# Reading the interface between a minibinder and Rot

A lone tryptophan stands out in a surface patch of Rot, the repressor of toxins from Staphylococcus. The same patch includes a short glycine-alanine-methionine loop, aromatic side chains carried on strands, and several acidic residues. This is the target site for an 88-residue helical minibinder. Every structure and binding outcome described here is a computer prediction, and none is measured.

Target sequence: MTDGKADNKNGIKALYSLQTEIETVFDAIAEKFELTKDELLILLTLWEKGAMTLKEMDKFVQIKSYKRSRTYNHLVSKKWIFKERPTNDERTVMIYYNEDMLDKKRDLFAMIASEIKHHQTKMDQQYSQIMKLGLGN

Starting binder sequence: SVTGDEGYTEEETRRAVDELYRALAAESEPTPASRKLRSIIHIARRQSGFSPAFIRRVLAAFRAGDEREIRRLEDLAREHVERRRRAQ

Predicted starting complex, target first:
């Protein structure tokens, strides 16, 4: 029980293992749809919460400043979103989901469900290990 | 329903959407409801077939602070767009 599980006896290493598995899920989705993790999270937020300004989105998706503009511009170039300045408010940039991308949105949600299911057992095991190690239970 | 039951002109719908936009613009702070309103306005300005009655229901739900109704109305607007795309 020492070689394959020694890392999971430390609560921080167990958390790291789960984080790595979660990132694998994001990587697979991002690769198929050619979206970074940040781009995916922006789209999911727009679909859940509705249209918002770039400043409002900063509250939900934390993007490093050096890639923030590139991230939104890439979503526009791939036709996922519109960026617009409202009439009578030049200070504000609004972002909207492009409803013409409905079919790709459906495909994305189907893949998200598939990837979560594919990794479910391993993530469940990792979570259970964390609870046993972190809580002394 | 999104289309309503009676005849209407696109100008009537546009006027109703403009009223909705003005109510949104009067708000000082963004809310979950206002974000969904922004989406509905954007959809209604880009897509045809929304009745003035539907738009007025959105406005009433917004003024009442009825976030559940606003979510339902947003879903209906998107379903309308989906149906039109399938008919193409």
């Amino acid at each position: 029980m020492t070689d394959g599980k020694a890392d999971n006896k430390n609560g921080i290493k167990a958390l790291y293992s789960l984080q790595t598995e979660i990132e694998t899920v994001f990587d697979a989705i991002a690769e198929k749809f050619e979206l970074t993790k940040d781009e995916l999270l922006i789209l999911l937020t727009l679909w859940e919460k509705g249209a918002m300004t770039l400043k409002e989105m900063d509250k939900f998706v934390q993007i490093k400043s050096y890639k923030r503009s590139r991230t939104y511009n890439h979503l526009v170039s791939k036709k996922w979103i519109f960026k617009e300045r409202p009439t009578n408010d030049e200070r504000t940039v609004m972002i909207y989901y492009n409803e013409d991308m409905l079919d790709k949105k459906r495909d994305l949600f189907a893949m998200i469900a598939s990837e979560i299911k594919h990794h479910q057992t391993k993530m469940d095991q990792q979570y259970s290990q964390i609870m046993k190690l972190g809580l002394g239970n | 329903s999104v289309t309503g039951d009676e005849g209407y002109t696109e100008e009537e719908t546009r006027r109703a959407v403009d009223e909705l936009y003005r109510a949104l613009a009067a708000e000082s702070e963004p809310t979950p409801a206002s974000r969904k309103l922004r989406s509905i306005i954007h959809i209604a300005r880009r897509q045809s077939g929304f009745s003035p009655a539907f738009i007025r229901r959105v406005l009433a739900a917004f003024r009442a602070g009825d976030e559940r109704e606003i979510r339902r109305l947003e879903d209906l607007a998107r379903e309308h767009v989906e149906r039109r795309r399938r008919a193409q």

In the starting model, binder helix 2 runs from the target loop around A51 to the target rings F82 and Y96. Binder helix 4 meets the charged stretch from target E99 to R106. Each step mutates the best design so far and is judged against it.

## Step 1: R46Q

R46Q is computed to be unfavorable. Binder R46, on helix 2, rests against target F82, and with glutamine there the binder has no reliable placement. Glutamine is shorter and uncharged, but without a dependable structure it is unclear whether either difference is responsible. The starting design stays.

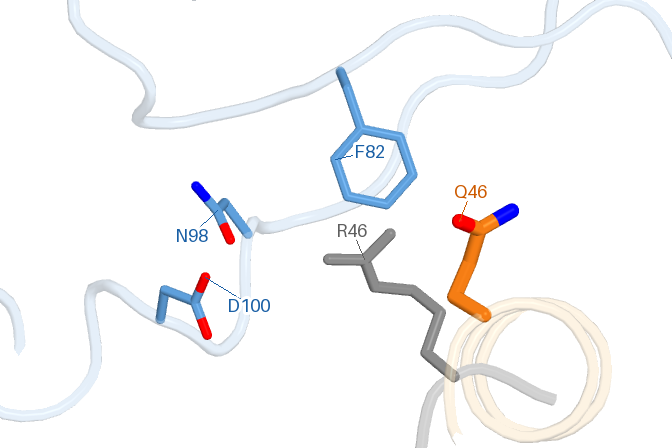
Binder mutation R46Q near target F82, N98 and D100, with the old side chain in gray, the new one in orange and target residues in blue. These views use one predicted model apiece and draw its polar contacts as dashes; the discussion ignores those that don't recur across predictions.

## Step 2: R35F

With R35F, the modelled interface improves greatly. Binder R35, on helix 2, lies over target G50, A51 and M52 and forms a salt bridge with target E56. Phenylalanine gives up that bridge and settles against target K49, G50, M52 and E56, keeping the main-chain hydrogen bond to A51. Binder P30 also loses touch with target E56.

Glycine leaves the loop backbone exposed and methionine offers a pliable nonpolar surface, so a flat ring plausibly fits well in this design. R35F is carried forward.

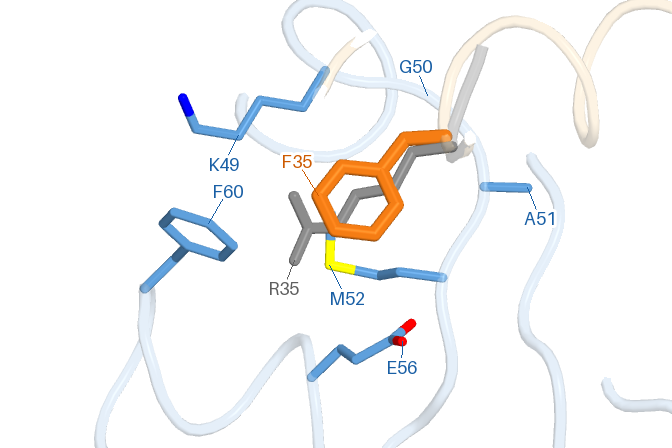
Binder mutation R35F beside target K49, G50, A51, M52, E56 and F60.

## Step 3: R38Y

R38Y is predicted to destabilize the complex severely. Binder R38, about a helical turn beyond F35, donates a hydrogen bond to the backbone of target A51, leans on target A51 and M94, and pairs with target E56. Tyrosine has neither the positive charge nor the flexible stem that probably make this combination possible. The variant finds no convincing position on Rot and is set aside.

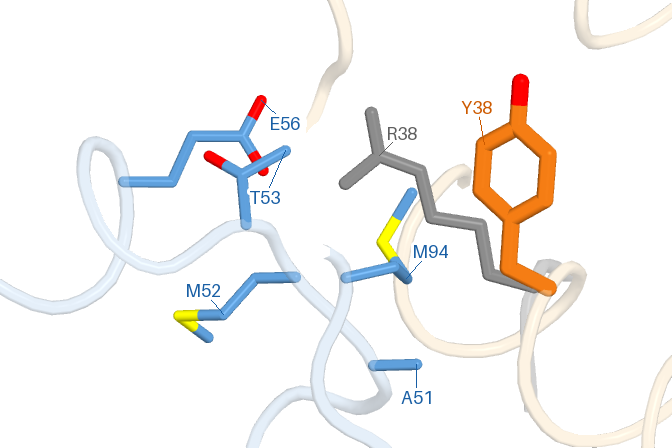
Binder mutation R38Y laid onto the earlier design's pose, with target A51, E56 and M94.

## Step 4: F35V

The F35V variant is expected to be a weaker binder. Where the ring covers target K49, G50, M52 and E56, valine touches A51, M52 and M94, and the main-chain bond to A51 disappears. The binder shifts: its K36 trades the backbone of target E48 for those of K49 and A51, its P30 reaches target T92, and its R38 lets go of target A51.

A small, branched side chain may be too short to hold the loop in the same register. Binder F35 stays.

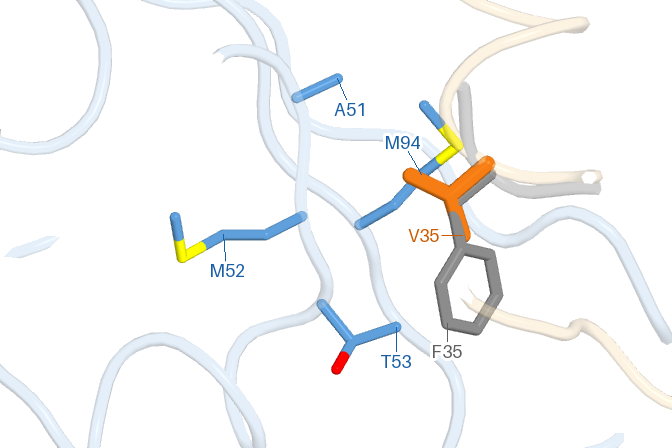
Binder mutation F35V, with the old binder laid onto the new pose, beside target A51, M52, T53 and M94.

## Step 5: R38N

R38N is computed to be highly unfavorable. Asparagine preserves the hydrogen bond to the target A51 backbone and the contacts with target A51 and M94, but it cannot form the salt bridge with target E56. Farther away, binder R78 loses contact with target E99.

Because so much else survives, this comparison suggests that arginine's charge and reach matter here. Binder R38 is retained.

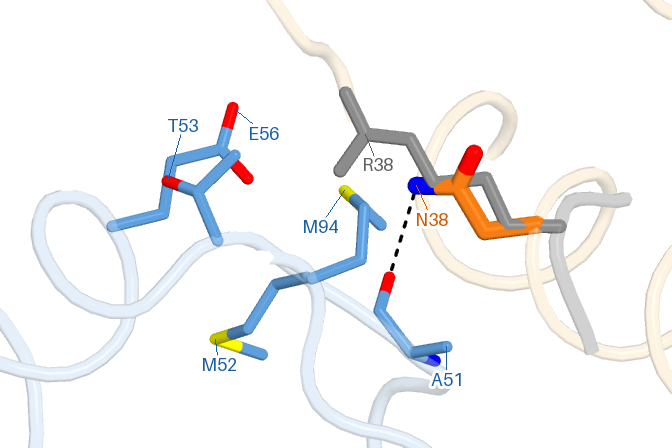
Binder mutation R38N among target A51, M52, T53, E56 and M94.

## Step 6: F35R/R38Y

The modelled interface deteriorates sharply with F35R/R38Y. The pair removes both the ring over the target G50 loop and the arginine that links target A51, M94 and E56, leaving no trustworthy arrangement of the complex. R38Y alone is already very damaging in step 3, so the share due to F35R cannot be separated. Neither mutation is kept.

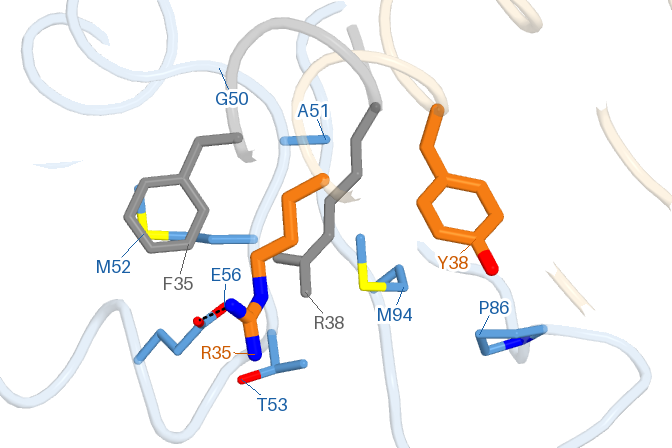
Binder mutations F35R/R38Y with target G50, A51, M52, E56 and M94.

## Step 7: E74N

E74N is predicted to be tolerated, with essentially no change. Binder E74, on helix 4, only grazes target G50, and asparagine makes no lasting contact. Meanwhile binder R78 leaves target E99 and gains a hydrogen bond to the backbone of target W47. The negative charge at binder position 74 seems to contribute little in this design. With no gain from the swap, E74 remains.

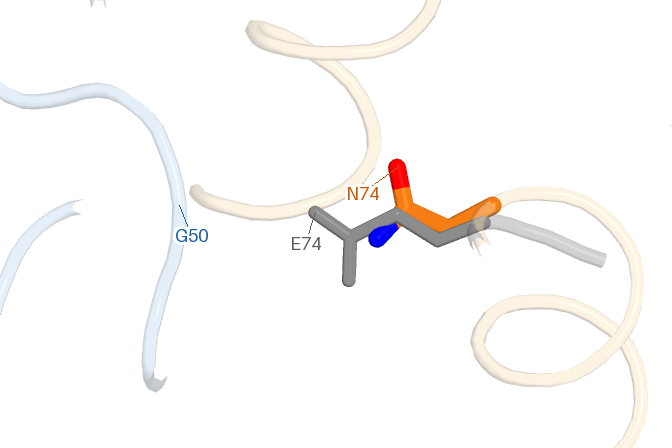
Binder mutation E74N near target G50.

## Step 8: R38V

R38V is expected to give a much weaker binder. Valine is nonpolar and short, so it can replace neither arginine's hydrogen bond to target A51 nor its salt bridge with target E56. It is also a poorer helix former. Either shortcoming could explain why the binder's position becomes uncertain, and the mutation is dropped.

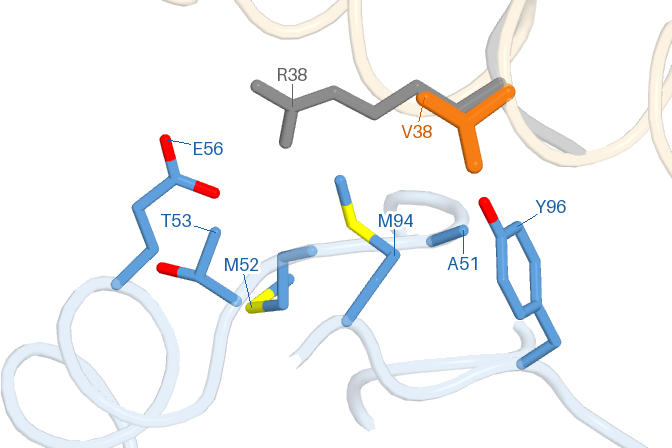
Binder mutation R38V laid onto the earlier design's pose, with target A51, E56, M94 and Y96.

## Step 9: R46N

R46N is computed to be neutral. In the best design so far, binder R46 touches target F82 and forms a salt bridge with target D100, whereas asparagine has no persistent partner. Those contacts appear dispensable here, perhaps because water competes for exposed charges.

The contacts do not explain why glutamine fares worse in step 1, although that variant also lacks binder F35. R46 stays.

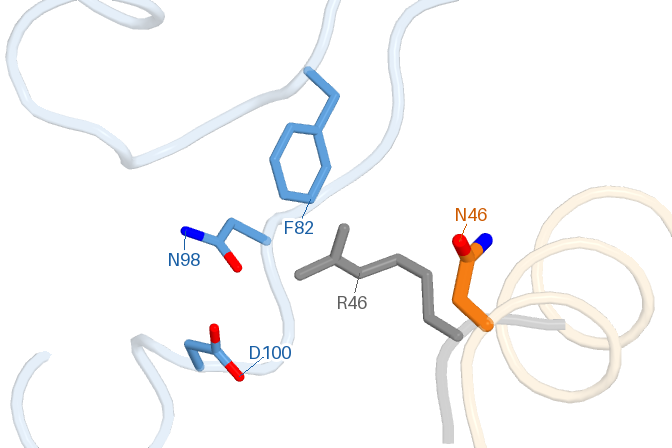
Binder mutation R46N near target F82, N98 and D100.

## Step 10: F35Y

The modelled interface holds steady with F35Y. Tyrosine covers target K49, G50, M52 and E56 as phenylalanine does, keeps the main-chain bond to target A51, and now rests on that alanine too. The shared ring probably does the work, with the hydroxyl adding no evident benefit. Binder F35 is retained.

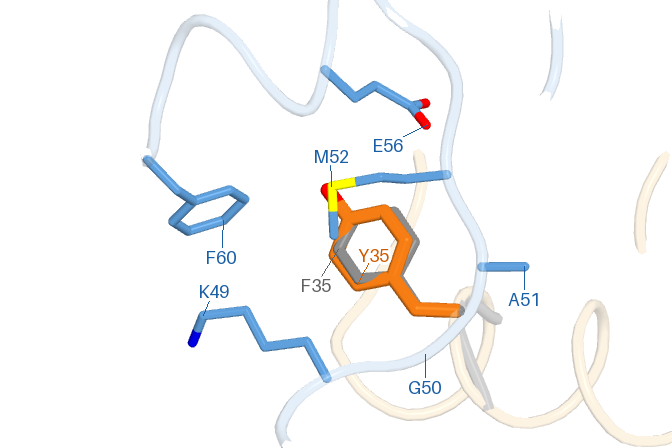
Binder mutation F35Y beside target K49, G50, A51, M52 and E56.

## Step 11: R38W

R38W is predicted to be very damaging. Arginine's contacts with target A51, M94 and E56 give way to a complex with no well-defined geometry. Tryptophan offers ample surface and a hydrogen-bond donor, but it is rigid and neutral, so bulk seems a poor substitute for a slender, charged side chain. The best design so far is unchanged.

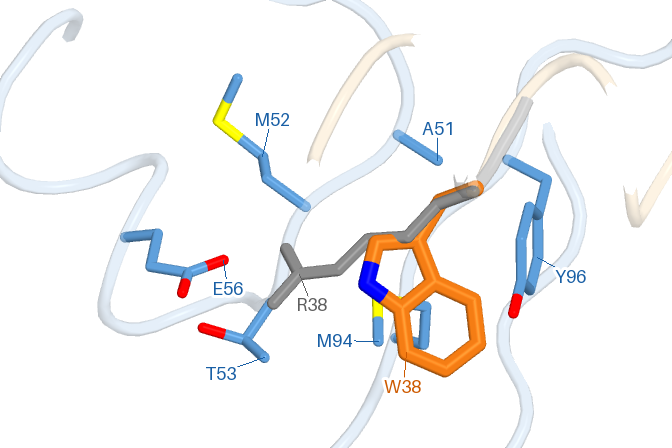
Binder mutation R38W laid onto the earlier design's pose, with target A51, E56, M94 and Y96.

## Step 12: H42W/R85K

H42W/R85K is predicted to stabilize the complex. On binder helix 2, tryptophan takes over histidine's place against target F82 and Y96. On helix 4, lysine exchanges arginine's contact with target D100 and salt bridge with target D103 for a hydrogen bond to the D100 backbone. Binder R45 also gains a salt bridge with target E84.

A larger ring may cover the aromatic patch more fully, but the mutations arrive together and neither can take the credit alone. Both are carried forward.

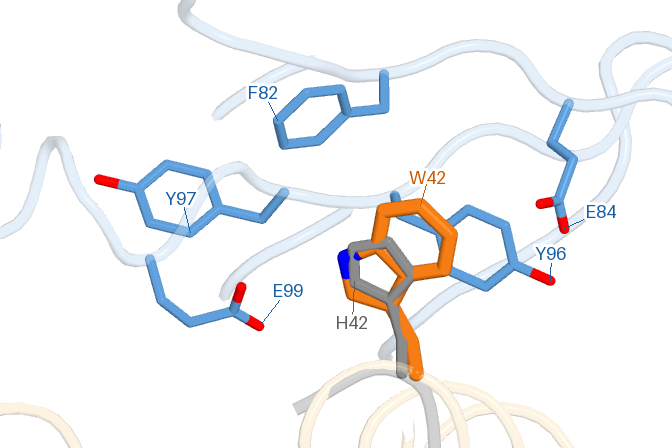
Binder mutation H42W with target F82, E84, Y96, Y97 and E99.

## Step 13: R38Y/W42I

R38Y/W42I is computed to be strongly unfavorable. The binder loses both the arginine facing target E56 and the ring facing target F82 and Y96, and it can no longer be placed with confidence. Since R38Y is so costly by itself in step 3, this says little about isoleucine at binder position 42. Both mutations are discarded.

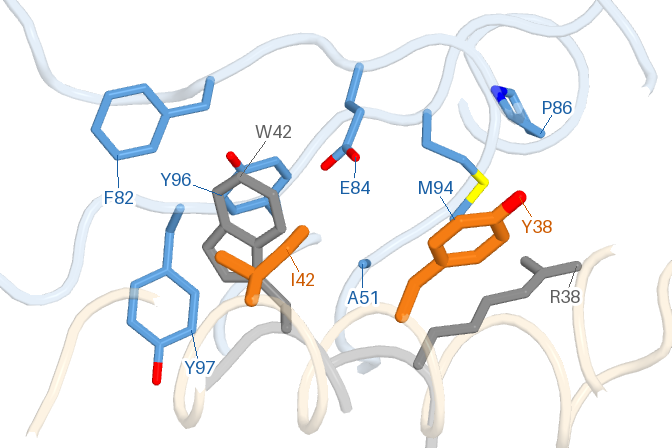
Binder mutations R38Y/W42I with target A51, F82, E84, M94 and Y96.

## Step 14: F35R

F35R is expected to make a far weaker binder. Restoring the starting arginine removes the ring from target K49, G50, M52 and E56, and no dependable bound structure emerges. This agrees with step 2 and suggests that binder W42 and K85 do not make up for the loss. F35 stays.

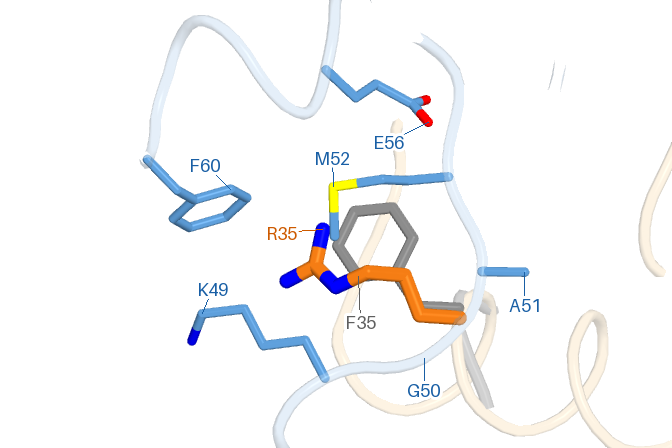
Binder mutation F35R laid onto the earlier design's pose, with target K49, G50, M52 and E56.

## Step 15: R78M

R78M is predicted to be advantageous. Binder R78, on helix 4, lies against target W47, whereas methionine nestles against target Y97 and L102. Helix 2 adjusts as well: binder K36 gains contact with target K49, binder S39 with target Y97, and binder W42 with target E84, which loses its salt bridge to binder R45.

A flexible, uncharged side chain probably suits the tyrosine and leucine surface, and it also removes a positive charge from the vicinity of target K105. R78M is carried forward.

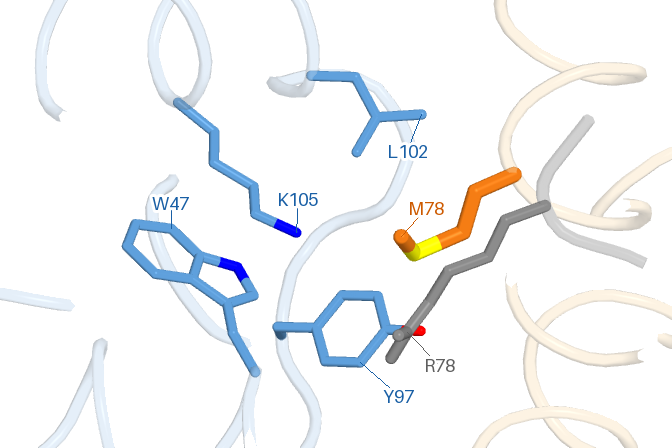
Binder mutation R78M among target W47, Y97, L102 and K105.

## Step 16: R38E

With R38E, the modelled interface deteriorates drastically. Glutamate cannot donate arginine's hydrogen bond to the target A51 backbone, and it brings a negative charge toward target E56. Repulsion may therefore add to the penalty seen with neutral replacements, though the binder's placement is too uncertain to confirm this. R38 is kept.

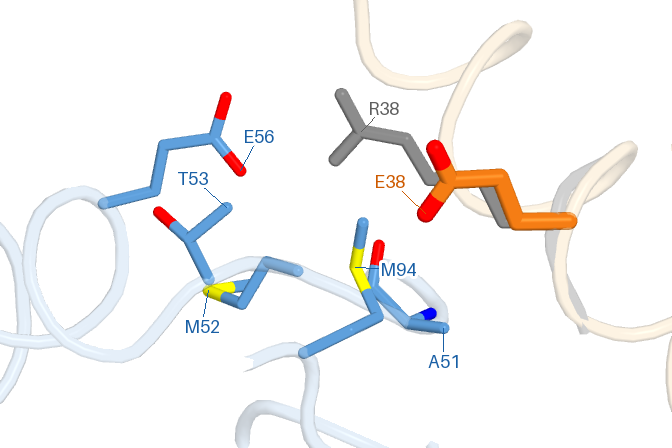
Binder mutation R38E laid onto the earlier design's pose, with target A51, E56 and M94.

## Step 17: F35R

F35R, now made alongside binder M78, is predicted to be tolerated, with no clear gain or loss. Arginine keeps the main-chain bond to target A51, spreads over target K49, G50, A51, M52 and F60, and forms a salt bridge with target E56. Binder R38 in turn loses its hold on target A51 and E56. Binder P30 touches target E56, and binder R46 gains a hydrogen bond to target N98.

Only R78M separates this variant from that of step 14, so better packing by helix 4 may let helix 2 rearrange, with one arginine taking over from another. A mutation's cost can depend heavily on its background. Binder F35 remains.

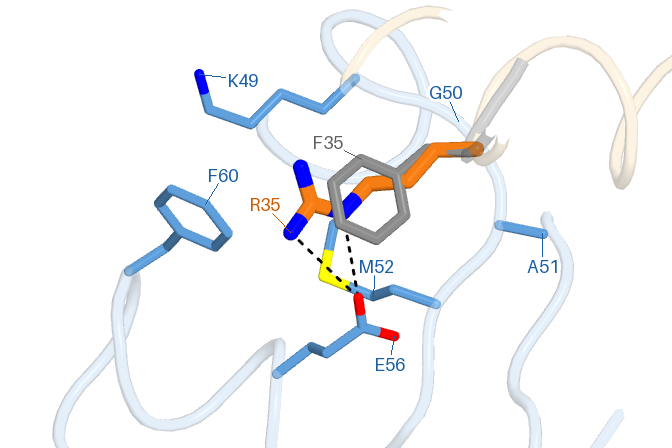
Binder mutation F35R beside target K49, G50, A51, M52, E56 and F60.

## Step 18: E74R

E74R is predicted to destabilize the complex greatly. In the best design so far, binder E74 forms a hydrogen bond with target Y97, while the arginine variant has no settled position on Rot. Asparagine is tolerated in the earlier background of step 7, so losing the acid may not be the whole cause. Added bulk, or a positive charge near target K49, could be responsible. E74 stays.

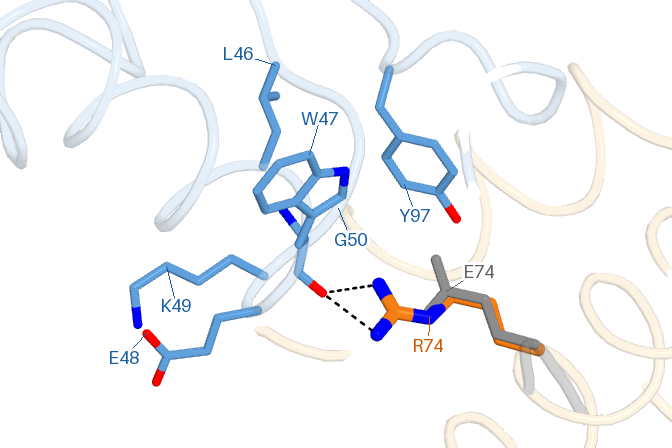
Binder mutation E74R near target W47, E48, K49, G50 and Y97.

## The resulting design

The best design overall comes from step 15 and carries R35F/H42W/R78M/R85K. It is expected to be a much stronger binder than the starting design, and its interface is modelled with confidence.

Final binder sequence: SVTGDEGYTEEETRRAVDELYRALAAESEPTPASFKLRSIIWIARRQSGFSPAFIRRVLAAFRAGDEREIRRLEDLAMEHVERRKRAQ

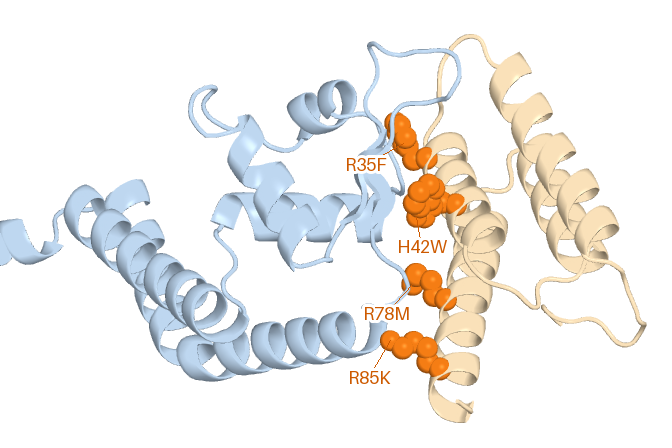
The whole final complex, with the target in pale blue, the binder in pale orange and the side chains that differ from the start as orange spheres.

## What Rot wants from a binder

At the target loop around A51, the predictions favor an aromatic ring at binder position 35 and arginine at 38. Phenylalanine and tyrosine serve about equally at 35, valine does worse, and arginine keeps pace only when binder M78 is present. Position 38 is the least forgiving: tyrosine, tryptophan, valine, asparagine and glutamate all carry large predicted penalties, probably because arginine can span target A51, M94 and E56.

The predictions also favor methionine at binder position 78, against target Y97 and L102. Tryptophan at binder position 42, over target F82 and Y96, is favored together with lysine at 85, although their separate contributions are unknown.

At binder position 46, arginine or asparagine is acceptable once F35 is present, while glutamine is unfavorable in the starting design. At binder position 74, the predictions support keeping glutamate, allow asparagine in the one background tested, and argue strongly against arginine.